Scientist: The target is a peptidase from unclassified Lachnospiraceae, possibly one domain of it: MAEKELYIGFKGKNNSSAMLVSALPGQHFLLTNSFSGLKKDIDKLPADYDAVYLFGVDKNLSDSFRIEQYAAKENARLTTTLDLEAIRKRLSDAGINSTISKTPTHYLCNEAYWHLLEKYQSRAVLIHIPTIKNFSRISGGLL

The starting antibody Fv, numbered sequentially along each chain: VH: QVQLVQSGGGVVQPGRSLKLSCLASGYDFDIVDMNWVKQRPGRGLEWIGRIFPYDGETHYNQDFKDRFTISRDKSKNTLYLQMNSLRPEDTAVYYCARQLLNLFADWGQGTLVTVSS VL: DIQMTQSPSTLSASVGDRVTITCKASENIKSLLSWYQQKPGKAPKLLIYGASNLYTGVPSRFSGSGSGTDFTLTISSLQPDDFATYYCGQYRKTPRTFGQGTKVEVK

The two are predicted to dock like this:
């Protein structure tokens, strides 16, 4: 029986999250780009995915991805149960540099990550990626 | 589903020019590097270059840089290879390939170019 | 440029055989190596990336190993569909370069 995976990005014109997710094979969904909208979207998703991968854009990234260990809400944290070193290794095998961050971010990506961790019993992960303008710096042959 | 449909090949005389096309569908053309690869009979694969369609930035194998130009038209989801001053050794099958991240996972069907007098 | 050298150039085999193809890089490419299968008149098809990761839809009888400069593609039990030419390719440095190919043909 194949593992059921979901790839999630955010709606937006010329948005690297939406473009990357739409280019990946398999099932994908694009979240509404607002706090109330993304919550409604997540509530409607099927609950039976084995792993969920959320991609968010970080304008400060230039040539690498950042894998997020935690989501934060007020005084609490939730952690993913997915194997982050395996994810980092898979990215490295595709020639993509990445780091694992233990410092939660804020705003919409963190909010979505929190809701996904709750819904999928921590079987979700947020991966931050560069803006579309910086995406060419992570292409093969760059190193 | 990703599709890359190639056209524009044929038989041409040495010294002439030819423009190959690769029509892409089933994905967001802008964020995905596109490549051209040459395959001569009895020889392996040779990377020509790539283009990032979002901004049109190109990178070339130096062996091809002076005669071959890669371009795209985002509104038509089409990749191009302009080949100038063609020589008999340019006789080959030419492939376009979609580079998702760093992988050549999707290839066009190939276009035969024959340079003969 | 990184030169990729495959051996053997041609390999005769029967259905059910274990087939091993090697690829050697002229310098350290870490694990940034792909394997491709190509049948006559068809485009190359990605089999393996990162030296050992099977691409989606590739049968488990295919496997890859190696790192640094020496890499191996193995077909554990050759099937009729596996008679083809196989290429390795590196994506550590520009320009991307490929081996000259290994043709696996009917014995």
């Amino acid at each position: 029986m194949a593992e059921k995976e979901l790839y999630i990005g955010f709606k937006g014109k010329n948005n690297s999250s939406a473009m990357l997710v739409s280019a990946l094979p398999g099932q994908h969904f694009l979240l509404t780009n607002s706090f109330s909208g993304l919550k409604k979207d997540i509530d409607k998703l099927p609950a039976d995915y084995d792993a969920v991968y959320l991609f968010g854009v970080d304008k400060n990234l230039s040539d690498s991805f950042r894998i997020e260990q935690y989501a934060a809400k007020e005084n609490a944290r939730l952690t993913t149960t997915l194997d982050l070193e395996a994810i980092r290794k898979r990215l490295s095998d595709a020639g993509i540099n990445s780091t694992i961050s233990k410092t939660p971010t804020h705003y919409l990506c963190n909010e979505a990550y929190w809701h996904l961790l709750e819904k999928y019993q921590s079987r979700a992960v947020l991966i931050h990626i560069p803006t579309i303008k910086n995406f060419s710096r992570i292409s093969g042959g760059l190193l | 589903q990703v599709q890359l449909v190639q056209s524009g090949g044929g038989v041409v005389q040495p010294g002439r020019s030819l423009k190959l096309s690769c029509l892409a569908s089933g994905y967001d053309f802008d964020i995905v590097d596109m490549n051209w690869v040459k395959q001569r009979p009895g020889r392996g694969l040779e990377w020509i270059g790539r283009i990032f369609p979002y901004d049109g930035e190109t990178h070339y194998n130096q062996d091809f840089k002076d005669r071959f130009t890669i371009s795209r038209d985002k509104s038509k989801n089409t990749l191009y290879l302009q080949m100038n001053s063609l020589r008999p050794e340019d006789t080959a099958v030419y492939y376009c390939a979609r580079q998702l991240l760093n992988l050549f996972a999707d290839w066009g069907q190939g276009t035969l170019v024959t340079v003969s007098s | 440029d990184i030169q990729m050298t495959q051996s053997p150039s041609t390999l005769s085999a029967s259905v059910g055989d274990r087939v091993t193809i090697t690829c050697k890089a002229s310098e350290n490419i870490k694990s940034l190596l792909s394997w491709y299968q190509q049948k006559p008149g068809k485009a190359p098809k990605l089999l393996i990336y990162g030296a050992s990761n099977l691409y989606t839809g590739v049968p488990s009888r295919f496997s890859g190993s190696g790192s640094g400069t020496d890499f191996t593609l193995t077909i554990s039990s050759l099937q009729p569909d596996d008679f083809a030419t196989y290429y390795c390719g590196q994506y550590r440095k520009t320009p991307r370069t490929f081996g000259q190919g290994t043709k696996v043909e009917v014995k």

Colleague: Every structure and binding outcome here comes from computation, not experiment.

Scientist: What happens with heavy D33E + light G50D + light R92Y + light R96G?

Colleague: The design ranks far worse than the start, which remains the running best. Heavy Asp33 originally hydrogen-bonds to target Ser139, while the three light positions make little or no contact. The variant cannot be placed reliably, so the contacts single out no culprit.

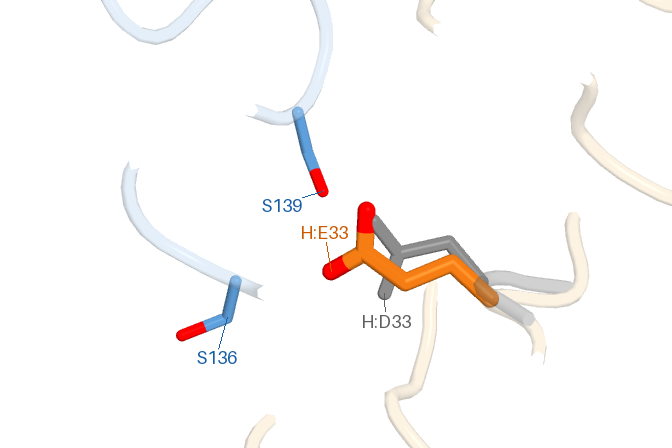
Heavy D33E, overlaid on the earlier pose, with the old side chain gray, the new one orange, and target Ser136 and Ser139 blue. Dashes in these pictures mark polar contacts in a single prediction; the text follows the consensus of the predictions, so the two can differ.

Scientist: And heavy V32L + D33P + N102Q?

Colleague: Computed binding goes up, making this the running best. Heavy Leu32 rests against target Ala23, which valine only grazes, while heavy Pro33 gives up the Ser139 bond. Heavy Asn102 hydrogen-bonds to the target backbone at Ala94 and Gly95; glutamine bonds to Ala94 backbone to backbone and packs against both residues and Leu143. Added packing may outweigh the lost bonds, though no substitution is isolated.

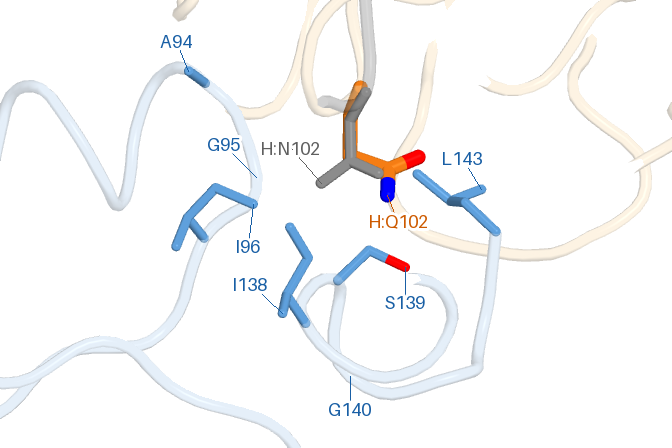
Heavy N102Q beside target Ala94, Gly95, Ser139 and Leu143.

Scientist: What about heavy L101Q alone?

Colleague: Predicted binding is far weaker, so leucine stays. It contacts target Ala94 and Ile96, whereas the glutamine design has no dependable pose. A polar amide probably suits this nonpolar patch poorly.

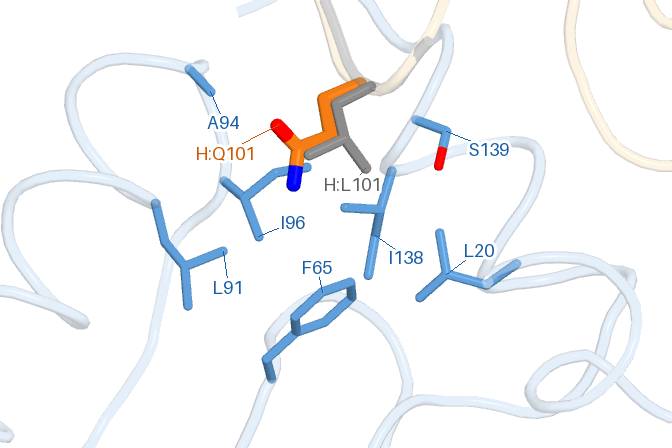
Heavy L101Q among target Leu20, Phe65, Ala94 and Ile96.

Scientist: How does heavy L103I + light G50S + light Y91I + light T94I fare?

Colleague: It ranks far worse and is dropped. In the running best, heavy Leu103 lies against target Ala94 and light Tyr91 hydrogen-bonds to target Asp93's backbone; the other two hardly engage. Isoleucine's side chain cannot make that bond, but without a reliable pose this explanation is tentative.

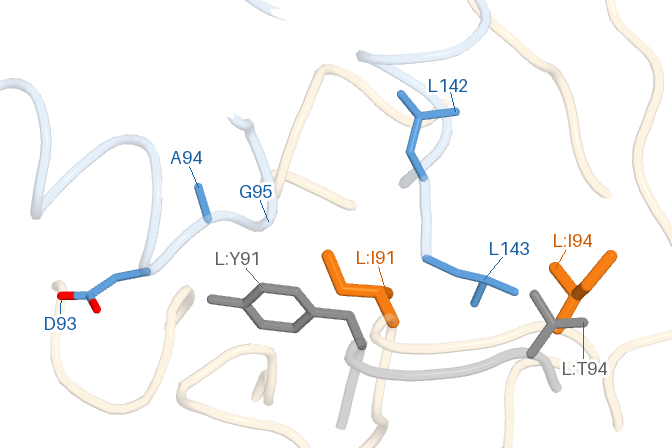
Light Y91I + T94I near target Asp93, Ala94 and Leu142.

Scientist: What does light L32A do?

Colleague: Computed binding goes down, so leucine is retained. It packs against target Asp93, while alanine makes no steady contact, presumably because it is too short.

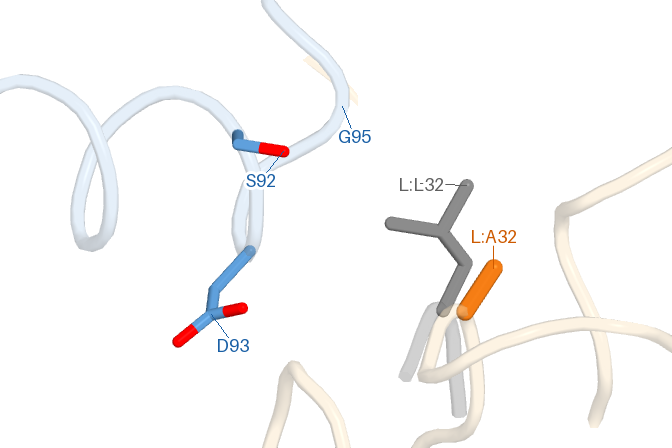
Light L32A beside target Ser92, Asp93 and Gly95.

Scientist: And light Y91R?

Colleague: That design ranks far worse, and tyrosine stays. Arginine keeps the hydrogen bond to target Asp93's backbone and adds one to Ser92's, but light Leu32 loses its packing against target Asp93. These contacts hardly explain so large a drop; perhaps the site prefers a neutral aromatic ring.

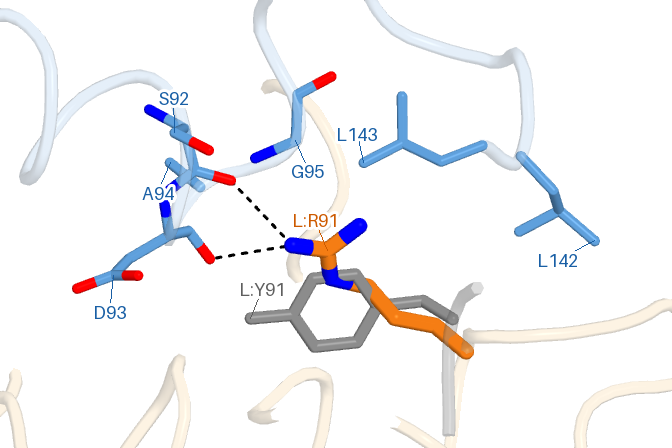
Light Y91R near target Ser92, Asp93 and Ala94.

Scientist: What comes of heavy F52N + light Y49K + light T94H?

Colleague: Predicted binding is much weaker, and none is kept. Beforehand, heavy Phe52 meets target Ser136, light Tyr49 covers target Asp93 and Ala94, and light Thr94 brushes target Leu142. Replacing those broad aromatic faces may cost packing, but the new arrangement is too uncertain to tell.

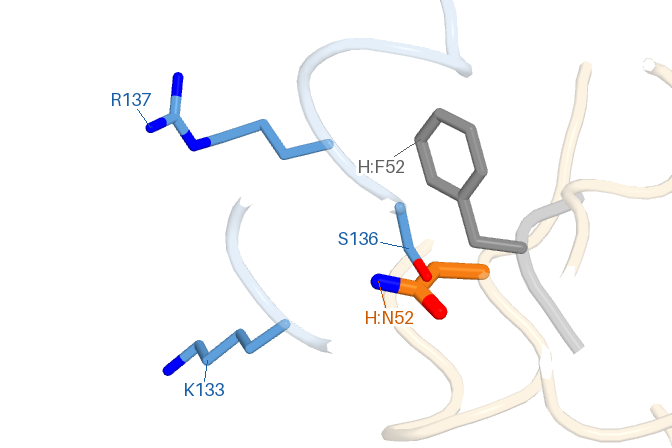
Heavy F52N beside target Lys133, Ser136 and Arg137.

Scientist: How about heavy L101F?

Colleague: It ranks better and becomes the running best. Phenylalanine keeps leucine's contacts with target Ala94 and Ile96, reaches Leu20 and Phe65, and adds a backbone hydrogen bond to Ser139. Light Leu32 loses its packing on target Asp93, but fuller occupation of the hydrophobic pocket apparently outweighs that.

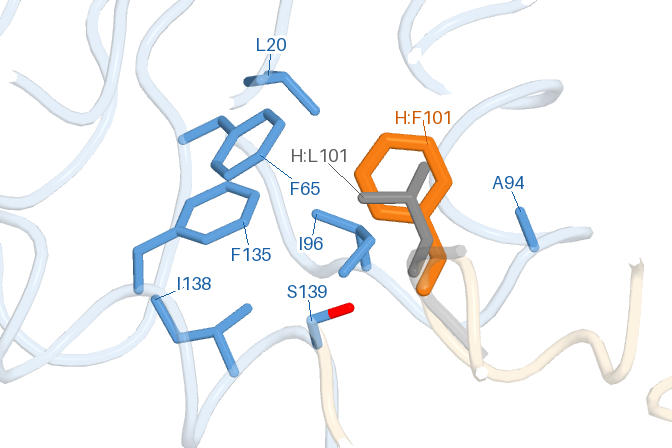
Heavy L101F among target Leu20, Phe65, Ala94, Ile96 and Ser139.

Scientist: And heavy F52L + heavy L103N + light Y55H?

Colleague: Computed binding goes down sharply, leaving the running best unchanged. Heavy Phe52 packs against target Ser136, Arg137 and Gly140, which leucine only skims. Heavy Asn103 scarcely reaches target Ala94, and light His55 loses a faint contact with target Pro25. Light Leu32 regains target Asp93, but the combined loosening probably dominates.

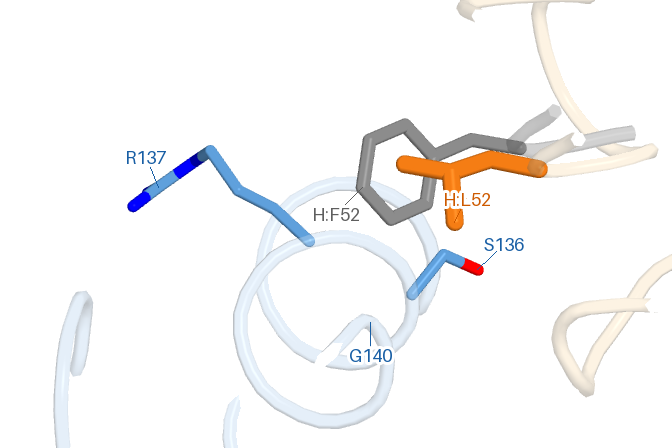
Heavy F52L beside target Ser136, Arg137 and Gly140.

Scientist: What about heavy I31V + light S31T + light L32F?

Colleague: Predicted binding is about the same, so these are not carried forward. Heavy Val31 keeps target Met19 and Phe135 but loses Ser16 and Ile132. Light Thr31 gains a hydrogen bond to target Asp93, and light Phe32 stays as marginal as leucine. Gain and loss may cancel.

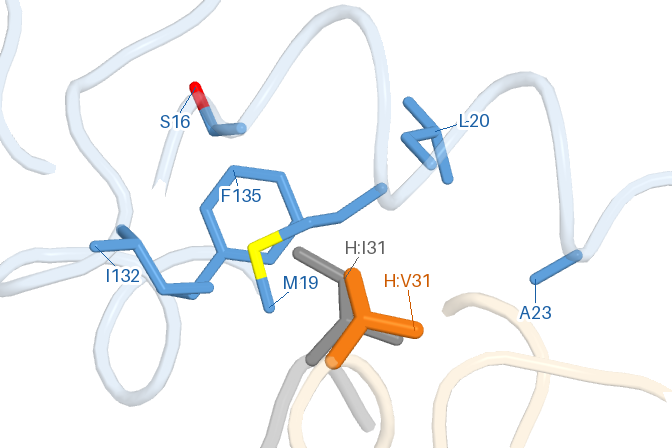
Heavy I31V among target Ser16, Met19, Ile132 and Phe135.

Scientist: How does heavy D30I + I31F + F52L + F104L compare?

Colleague: Predicted binding is stronger, and all four enter the running best. Heavy Ile30 packs against target Met19, which aspartate only grazes. Heavy Phe31 trades target Ile132 for Leu20, keeping Ser16, Met19 and Phe135. Heavy Leu52 packs only on target Gly140, and heavy position 104 makes no steady contact either way. Better coverage of the helices' nonpolar faces is plausible, but individual credit is unknown. Heavy F52L has now appeared in both a loss and a gain.

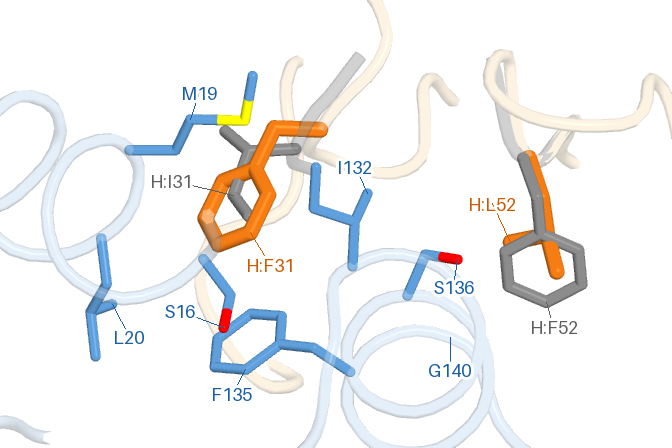
Heavy I31F + F52L near target Met19, Leu20, Phe135 and Gly140.

Scientist: What follows from heavy Q99M + heavy F101L + light Y49R?

Colleague: The design ranks far worse and is set aside. Heavy Met99 exchanges a hydrogen bond to target Ser139's backbone for packing on Gly140. Heavy Leu101 loses target Leu20, Leu24, Phe65 and Ala94, and light Arg49 loses tyrosine's packing on target Asp93 and Ala94. New backbone hydrogen bonds appear but seemingly cannot compensate.

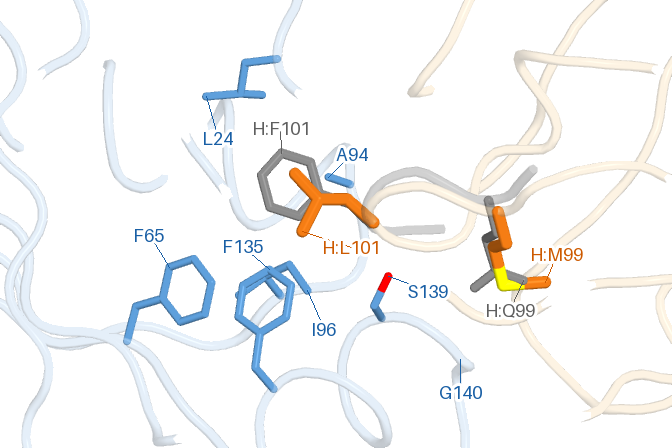
Heavy F101L + Q99M near target Leu24, Phe65, Ser139 and Gly140.

Scientist: And heavy Q102D + light Y49L + light Y91V?

Colleague: Computed binding goes down steeply, so the running best stands. Heavy Asp102 keeps the backbone bond with target Ala94 but loses glutamine's bonds to the Ile138 and Ser139 backbone. Both light replacements lose the tyrosines' contacts around target Asp93, and heavy Leu103 slips off target Ala94. The shorter side chains probably cannot span the gap.

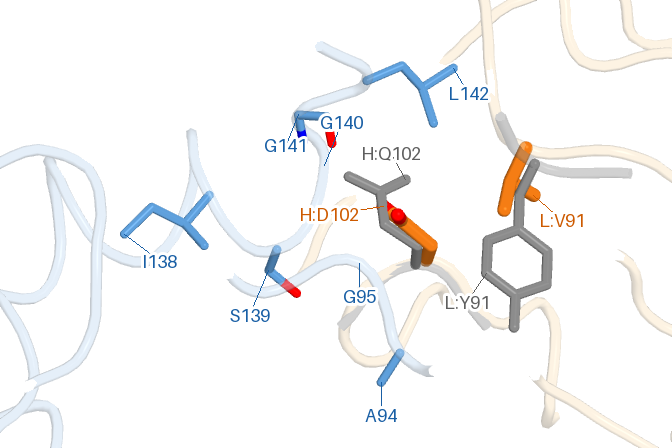
Heavy Q102D + light Y91V near target Ala94, Gly95, Ile138 and Ser139.

Scientist: What about heavy L32E + heavy R50H + heavy F101Y + light G50R?

Colleague: Predicted binding is far weaker, and nothing carries over. In the running best, heavy Arg50 hydrogen-bonds to target Gly140's backbone, heavy Phe101 fills the hydrophobic pocket, and the other two make glancing contacts. Losing that bond or burying a hydroxyl could hurt, but no trustworthy pose emerges to check either idea.

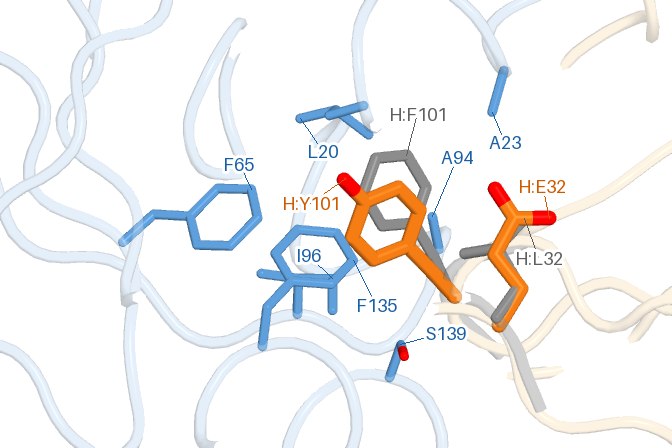
Heavy F101Y + L32E, overlaid on the earlier pose, near target Leu20, Ala23, Phe65 and Phe135.

Scientist: And heavy A105S + light L32M + light T94L?

Colleague: This design ranks better and becomes the running best. Light Met32 packs against target Leu143, whereas leucine sits on Asp93. Light Leu94 settles against target Leu142, which threonine only brushes. Heavy position 105 has no steady contact before or after. Nonpolar contact with the target's terminal leucines is the likely benefit, though the substitutions are not separated.

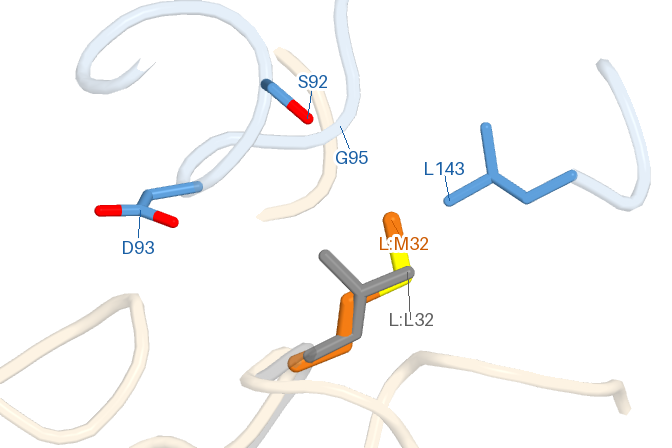
Light L32M near target Asp93, Gly95 and Leu143.

Scientist: Which design is best overall?

Colleague: That last one, which ranks far better than the start and has a confidently predicted interface. It carries heavy D30I + I31F + V32L + D33P + F52L + L101F + N102Q + F104L + A105S and light L32M + T94L: VH: QVQLVQSGGGVVQPGRSLKLSCLASGYDFIFLPMNWVKQRPGRGLEWIGRILPYDGETHYNQDFKDRFTISRDKSKNTLYLQMNSLRPEDTAVYYCARQLFQLLSDWGQGTLVTVSS VL: DIQMTQSPSTLSASVGDRVTITCKASENIKSMLSWYQQKPGKAPKLLIYGASNLYTGVPSRFSGSGSGTDFTLTISSLQPDDFATYYCGQYRKLPRTFGQGTKVEVK

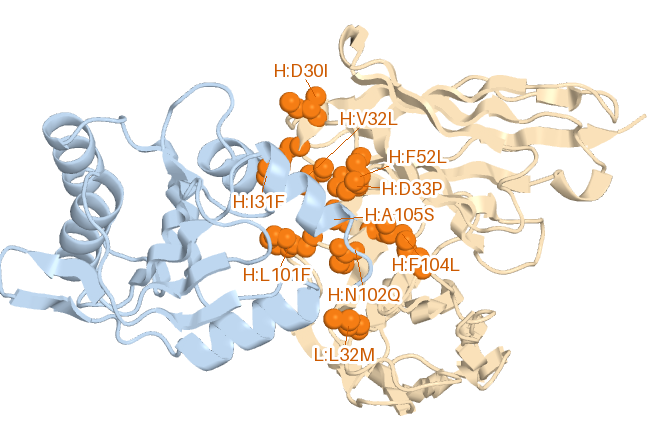
The final complex, with the target pale blue, the binder pale orange, and side chains that differ from the start as orange spheres.

Scientist: So what does this target want from a binder?

Colleague: The predictions favor hydrophobic packing bordered by hydrogen bonds to the target's backbone. Single substitutions give the clearest evidence: phenylalanine at heavy 101 for the pocket around target Leu20, Phe65 and Ile96, tyrosine over arginine at light 91, and more reach than alanine at light 32.

Grouped substitutions point, less firmly, to heavy Phe31 against target Met19 and Phe135, heavy Leu103 and light Tyr49 over target Ala94, and light Met32 and Leu94 against target Leu143 and Leu142. Heavy Arg50, Gln99 and Gln102 offer long polar side chains to the target backbone at Ser139 and Gly140.

The predictions argue against a polar side chain at heavy 101, replacing light Tyr49 or Tyr91, and assuming that an extra hydrogen bond will repay lost packing.